# Substitutions in a minibinder against a PRELI/MSF1 domain

The target is a PRELI/MSF1 domain-containing protein from Elsinoaceae.

Target sequence: MKIFASQHEFNYSWDFVSTANWQKYSPWNDKSTHVIAVDTLNRHVDPDTGILRTERLITCKQSAPAWLNSFLGGKEVSHVYETSYVDPKAKKVTMCSMNMTWSDLLSVRETVVYRPCPENPNGKTVFDQHAKIIALCGGWQKIKNSIEEFTVDRFRQNAIKGREGFESVLEMSRKVFALERERQRMDGKIMA

Starting binder: MSRKEREFKRKLEEKLRKLKKATSTKEIKKALDEAYDVFSDYFGGSGMFFILFVIKFVLDYLKK

A model of the two together, with the target as the first chain:
């Protein structure tokens, strides 16, 4: 088993960060893989805590040449199972994802948590990201450790790129919000 | 099969033969990295779905 762990601070409030969809910038996606379906399997608000739990199945298609698809038994799609928890009282979003496809060979479990920065809760959001990587390939014992190390290195690279992409979206959203607020201020001046 | 596809297949088989001969964790990891680079150069991909795809292919190759 190999573990990736990373913490980052976004210079935006939790409310601002939690409304942006980081999933497009997750380490699961790239330009060679297309999300073709997102299915909500369950959605429930706990009446005692107010926590919203959502289960989703994400289906991605991998493009490959015919000879390569034939070698892989014709499987062109992969599935990721995602569970999310939105706790409005604690201002905490938790997202857990795991691969369903080839999980008998390699298990990748990711947990992402957003919460307000304790030192500046109105201006900063803490982003915690963890991944557990377990090679489960029987009969290949001598390479299991190397597969886990290889995978965690690639996960780290993808996580950094995804976080940088999300930073760019947050900044663009801030600019759009600032322009909309200025427009509304000018409309309010006219109406007043 | 295109010229790019034939070159991809040739390069990949070279890296996979190195992987089959590797005996240490460090050698196996290096061979995995090299094989992955051949996949990534051809497909332009790097996401975790792509990594799962590469791992599946490599493990199936080693069973032969």
């Amino acid at each position: 088993m190999k573990i990736f762990a990373s913490q980052h601070e976004f210079n935006y409030s939790w409310d601002f960060v939690s409304t942006a969809n980081w999933q497009k910038y997750s380490p699961w996606n790239d330009k060679s893989t297309h999300v073709i379906a997102v299915d909500t399997l369950n959605r429930h608000v706990d009446p005692d805590t107010g926590i919203l739990r959502t289960e989703r199945l994400i289906t991605c298609k991998q493009s490959a040449p015919a000879w390569l698809n034939s070698f892989l038994g014709g499987k062109e799609v992969s599935h990721v199972y995602e569970t999310s928890y939105v706790d409005p009282k604690a201002k905490k979003v938790t997202m857990c994802s795991m691969n369903m496809t080839w999980s008998d060979l390699l298990s990748v479990r990711e947990t992402v948590v957003y919460r307000p920065c304790p030192e500046n809760p109105n201006g900063k959001t803490v982003f915690d990201q963890h991944a557990k990587i377990i090679a489960l390939c029987g009969g290949w014992q001598k390479i299991k450790n190397s597969i886990e190390e290889f995978t965690v290195d690639r996960f780290r690279q993808n996580a950094i790129k995804g976080r940088e992409g999300f930073e760019s979206v947050l900044e663009m959203s801030r600019k759009v919000f600032a322009l909309e607020r200025e427009r509304q201020r000018m409309d309010g001046k006219i109406m007043a | 099969m295109s010229r790019k596809e034939r070159e991809f297949k040739r390069k990949l088989e070279e890296k996979l033969r190195k992987l089959k001969k590797a005996t240490s964790t460090k050698e196996i990891k290096k061979a995995l990295d090299e094989a992955y680079d051949v996949f990534s150069d051809y497909f332009g991909g790097s996401g975790m779905f792509f990594i799962l795809f590469v791992i599946k292919f490599v493990l199936d190759y080693l069973k032969k």

All structures and outcomes here are computed predictions, and no binding has been measured.

## D to H at position 33, F to M at position 53

In the starting binder, D33 (helix 2) forms a salt bridge with target R154, and F53 (helix 3) contacts target Q62, L68, L72 and W102. Would you expect these substitutions to destabilise the complex?

No, it is likely stabilised, and this design becomes the template for further substitutions. H33 rests against target F150 and hydrogen-bonds to D153 and R154, while M53 keeps all its predecessor's partners except L68. Histidine's polar ring or methionine's flexibility could explain the gain.

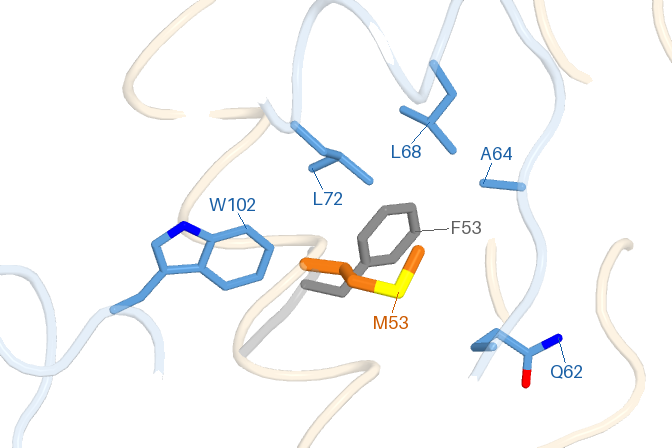
F to M at position 53 near target Q62, L68, L72 and W102, with the old side chain gray, the new orange and target residues blue. The close-ups each come from a single predicted structure, whose polar contacts are dashed; the text follows the consensus of the predictions, so the two can differ.

## E to P at position 5, L to F at position 32

Binder E5 (helix 1) touches target P65 and hydrogen-bonds to W67; L32 (helix 2) meets target S146, I147 and F150. Does this pair strengthen binding?

No, predicted binding stays about the same, and the template stands. P5 makes no lasting contact, suggesting that E5's are dispensable. F32, still large and hydrophobic, retains target I147 and F150.

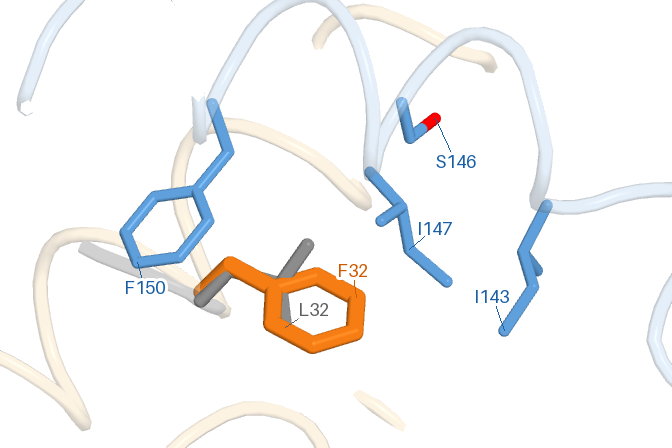
L to F at position 32 beside target S146, I147 and F150.

## M to I at position 53, F to L at position 57

On binder helix 3, M53 touches target Q62, L72 and W102, and F57 touches target W67, L68 and F71. Do these substitutions reduce binding?

No, binding is expected to hold; the template remains. I53 keeps the same partners, and L57 trades target W67 for L72. This surface apparently accepts several hydrophobic shapes.

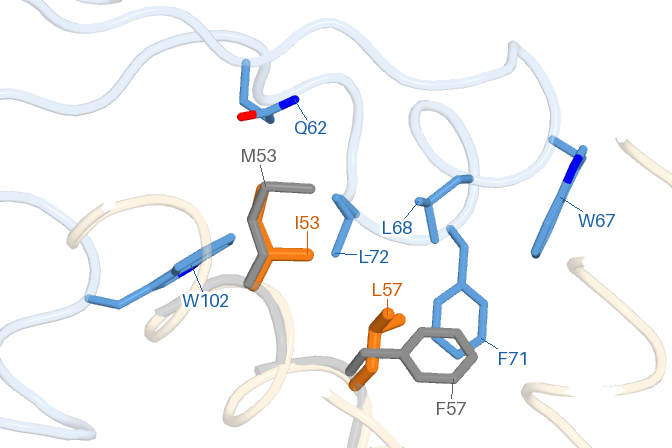
M to I at position 53 and F to L at position 57 near target L68, F71, L72 and W102.

## S to N at position 46, F to I at position 49, F to V at position 57

Binder loop residue S46 hydrogen-bonds to target K161. F49 (helix 3) spans target K61, Q62, E76 to S78 and W102, while F57 meets target W67, L68 and F71. Is this design better, worse or the same?

About the same in the prediction, so the template stays. N46 touches target K161, I49 only S78, and V57 only F71. The shrinking contacts do not explain why the result holds.

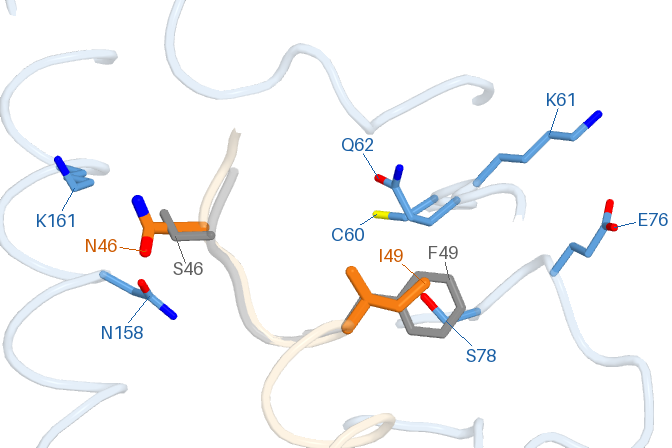
S to N at position 46 and F to I at position 49 with target Q62, S78 and K161.

## E to D at position 5, H to M at position 33, L to D at position 52

Binder E5 hydrogen-bonds to target W67, and H33 to target D153 and R154. L52 (helix 3) lies against target W102 and L106. Will this design engage more strongly?

No, far less strongly as modelled, and it is dropped. D5 only grazes the target, M33 keeps just target F150, and D52 loses target L106. Lost hydrogen bonds and a carboxylate in hydrophobic surroundings are both plausible causes.

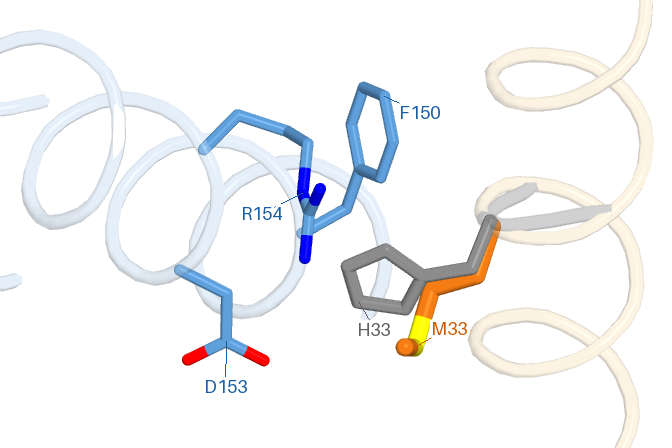
H to M at position 33 beside target F150, D153 and R154.

## S to R at position 24, K to L at position 29, L to V at position 32

Binder loop residue S24 has no stable contact. On helix 2, K29 forms salt bridges with target E149 and D153, and L32 meets target S146, I147 and F150. Would you expect destabilisation?

Yes, the complex is likely destabilised, so the template is kept. R24 stays free, L29 forfeits the salt bridges, V32 loses target S146, and binder H33 releases target R154. Weaker charge pairing and a smaller hydrophobic side chain may both contribute.

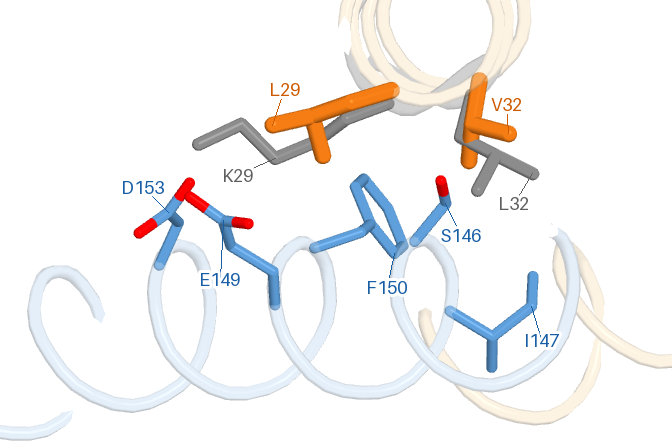
K to L at position 29 and L to V at position 32 facing target E149, F150 and D153.

## T to W at position 25, G to W at position 47, K to D at position 56

Binder T25 (helix 2) contacts target N145 and S146, loop residue G47 brushes target N158, and K56 (helix 3) lies along target L72, W102 and L105. Do these substitutions strengthen binding?

No, predicted binding is much weaker, and the design is discarded. It cannot be placed reliably on the target, so contacts offer no explanation. Bulky tryptophans or an aspartate facing hydrophobic residues might be responsible.

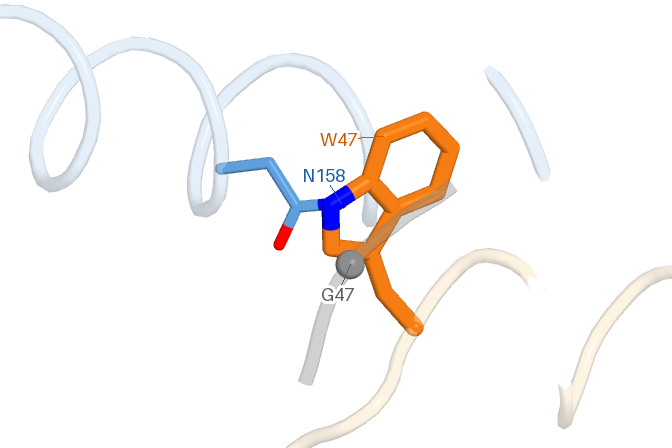
G to W at position 47 near target N158, overlaid on the template's pose.

## T to D at position 23, I to N at position 55, K to H at position 56

Binder loop residue T23 lacks a regular partner. I55 (helix 3) touches target I147 and F150, and K56 touches target L72, W102 and L105. Does this combination reduce binding?

Yes, it reduces computed binding, and the template stands. Hydrogen bonds appear from D23 to target K142 (through backbone), N55 to target T151, and H56 to target W102. However, N55 loses target I147, and burying a polar amide may cost more than these bonds repay.

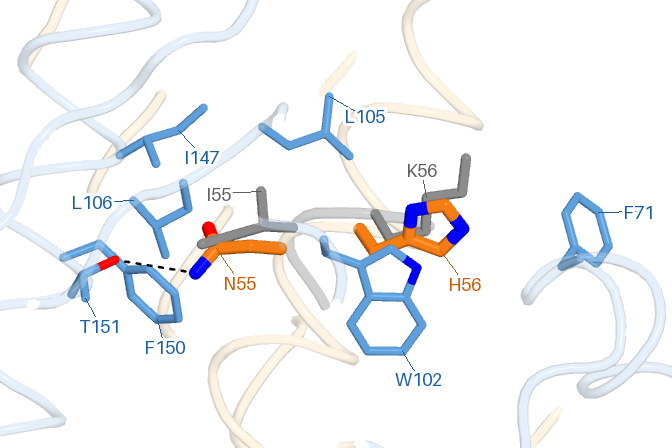
I to N at position 55 and K to H at position 56 among target W102, I147, F150 and T151.

## E to Q at position 5, K to I at position 29, M to Q at position 48

Binder E5 contacts target P65 and W67, K29 pairs with target E149 and D153, and M48 (helix 3) meets target V108 and F155. Is this design better, worse or the same?

Predicted to be about the same, it leaves the template in place. Q5 scarcely reaches the target, I29 touches target S146 and E149, and Q48 retains target V108. The K29 salt bridges therefore seem dispensable here.

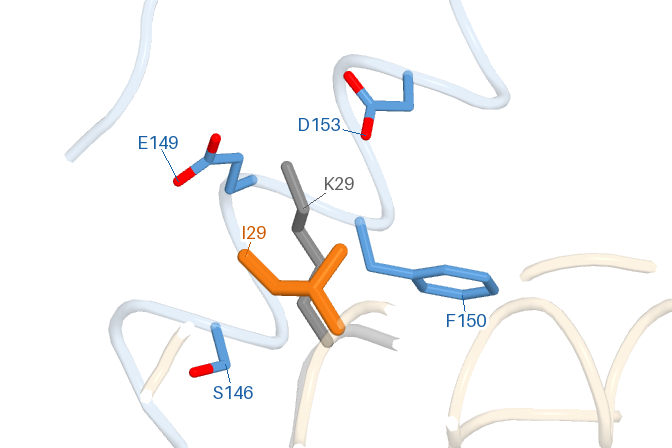
K to I at position 29 beside target S146, E149 and D153.

## M to L at position 53, I to L at position 55, K to V at position 56

Binder M53 and K56 share target L72 and W102, while I55 meets target I147 and F150. Will these substitutions let the binder engage more strongly?

No, about as strongly in the model, so the template stays. L53 exchanges target Q62 for L68, L55 keeps both partners, and V56 touches target F71 and W102. Preserved hydrophobic packing probably matters more than lysine's charge.

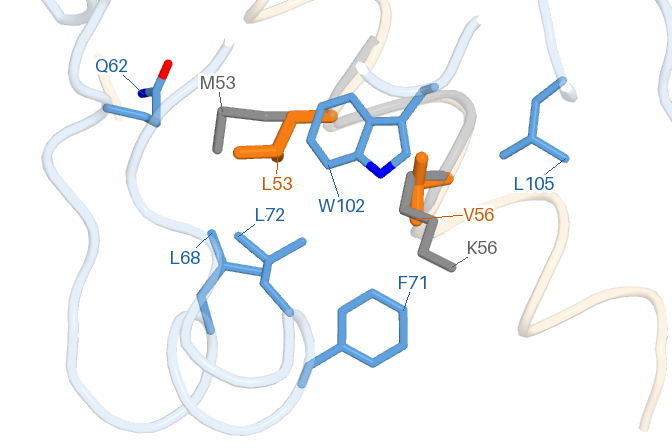
M to L at position 53 and K to V at position 56 near target L68, F71 and W102.

## I to V at position 51, L to R at position 52

On binder helix 3, I51 touches target T151 and R154, and L52 touches target W102 and L106. Would you expect this pair to destabilise the complex?

No, stability likely stays the same, and the template is retained. V51 adds target F150, and R52 meets target N99 and W102. Unlike aspartate, arginine may be long enough to pack while holding its charge clear.

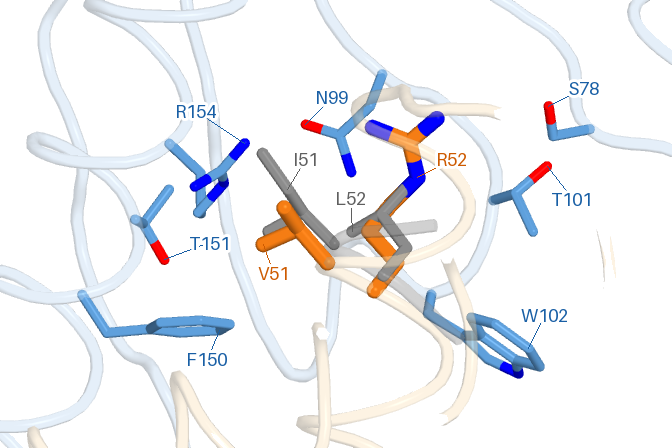
I to V at position 51 and L to R at position 52 with target N99, W102, F150 and R154.

## E to R at position 5, T to S at position 25, F to D at position 39

Binder E5 contacts target P65 and W67, T25 contacts target N145 and S146, and F39 (helix 2) rests on target L68. Do these substitutions strengthen binding?

No, modelled binding gets much weaker, and the design is set aside. R5 retains target W67 and S25 hydrogen-bonds to target N145 and S146, but D39 leaves target L68. Replacing a hydrophobic ring with a charge is the likeliest cause, though it is not tested alone.

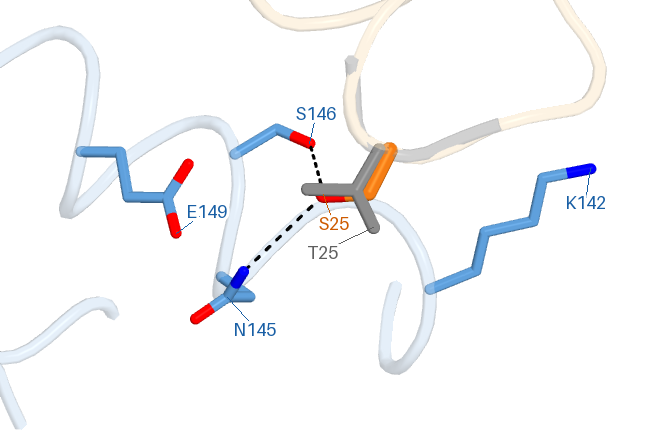
T to S at position 25 beside target N145 and S146.

## T to E at position 25, I to V at position 55, D to T at position 60

Binder T25 meets target N145 and S146, I55 meets target I147 and F150, and D60 (helix 3) touches target F71. Does this combination reduce binding?

No, it increases predicted binding and becomes the template. E25 reaches target K142 and hydrogen-bonds to N145, despite the like charge of nearby E149. V55 keeps both partners, and T60 adds a hydrogen bond to target F71's backbone. Either new hydrogen bond could help, as could removing a charge beside F71.

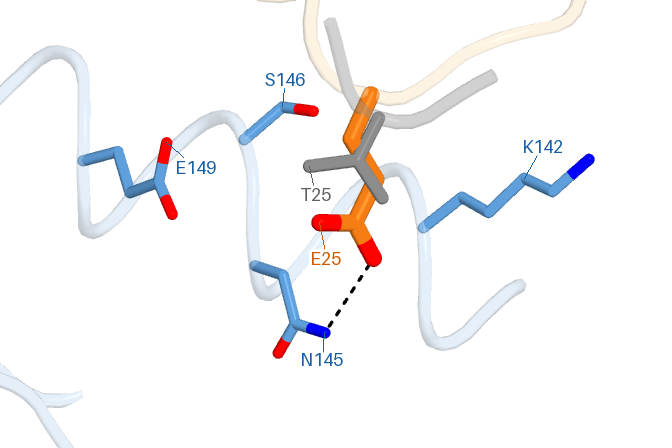
T to E at position 25 among target K142, N145, S146 and E149.

## K to R at position 9, L to N at position 32

Binder K9 (helix 1) lies against target W67, and L32 against target S146, I147 and F150. Is this design better, worse or the same as the new template?

Far worse by prediction, so it is not kept. R9 preserves its contact, while N32 hydrogen-bonds to target S146 but abandons I147 and F150. Since phenylalanine is tolerated here, lost hydrophobic packing is the probable cause.

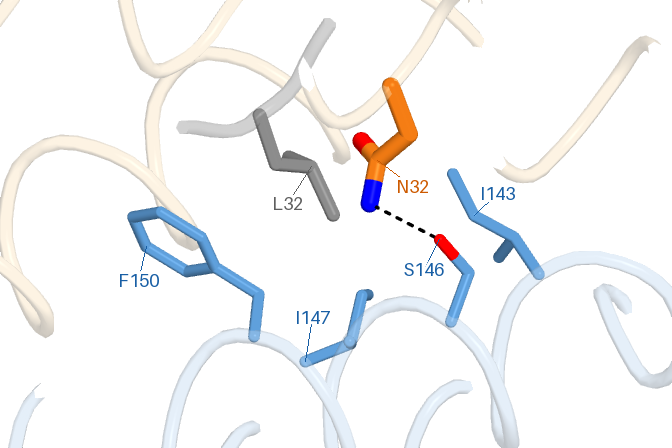
L to N at position 32 facing target S146, I147 and F150.

## A to V at position 31, F to L at position 49, F to V at position 57

Binder A31 (helix 2) has no consistent contact. F49 spans target C60 to Q62, E76 to S78 and W102, and F57 touches target L68 and F71. Will this design engage more strongly?

No, it is expected to engage about as strongly, and the template remains. V31 stays clear, L49 keeps only target Q62, and V57 meets target F71 and L72. Again, neither aromatic ring seems essential.

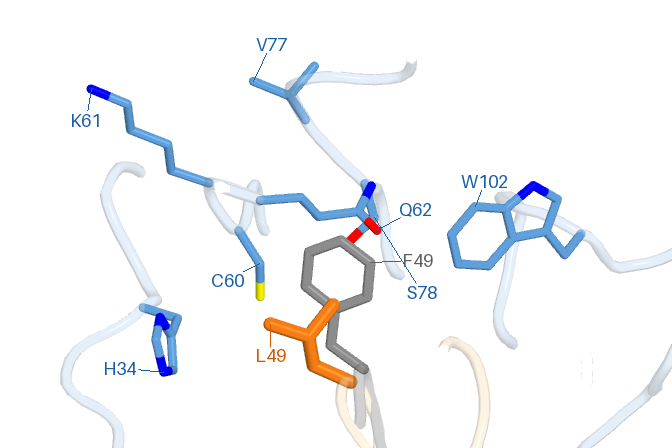
F to L at position 49 near target Q62, S78 and W102.

## What the predictions favor for this target

The best design carries T to E at position 25, D to H at position 33, F to M at position 53, I to V at position 55 and D to T at position 60.

Final binder: MSRKEREFKRKLEEKLRKLKKATSEKEIKKALHEAYDVFSDYFGGSGMFFILMVVKFVLTYLKK

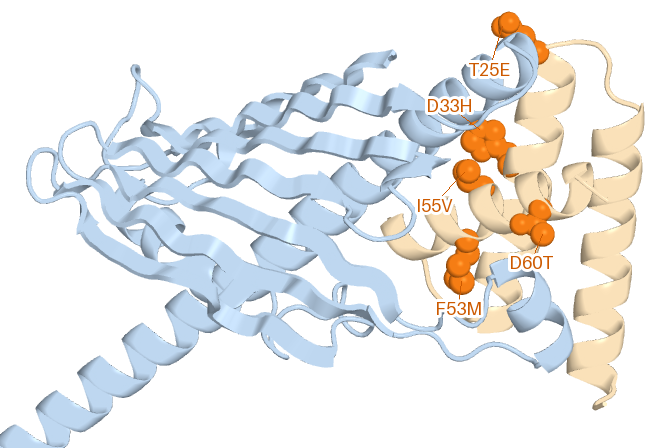
The final complex, with the target pale blue, the binder pale orange and substituted side chains as orange spheres.

The predictions favor hydrophobic side chains on binder helices 2 and 3: leucine or phenylalanine at 32 and an aliphatic residue at 55 against target I147 and F150, and probably phenylalanine at 39 against target L68. Binder positions 49, 53 and 57 accept varied hydrophobic shapes. Near target W102, binder position 52 accepts leucine or arginine, and 56 lysine or valine.

Around this core, the favored designs hydrogen-bond through binder E25, H33 and T60, although no substitution is tested alone. The predictions argue against asparagine at binder positions 32 and 55 and aspartate at 39, 52 and 56, all seen only in designs that fare worse. New hydrogen bonds appear useful when the hydrophobic packing survives.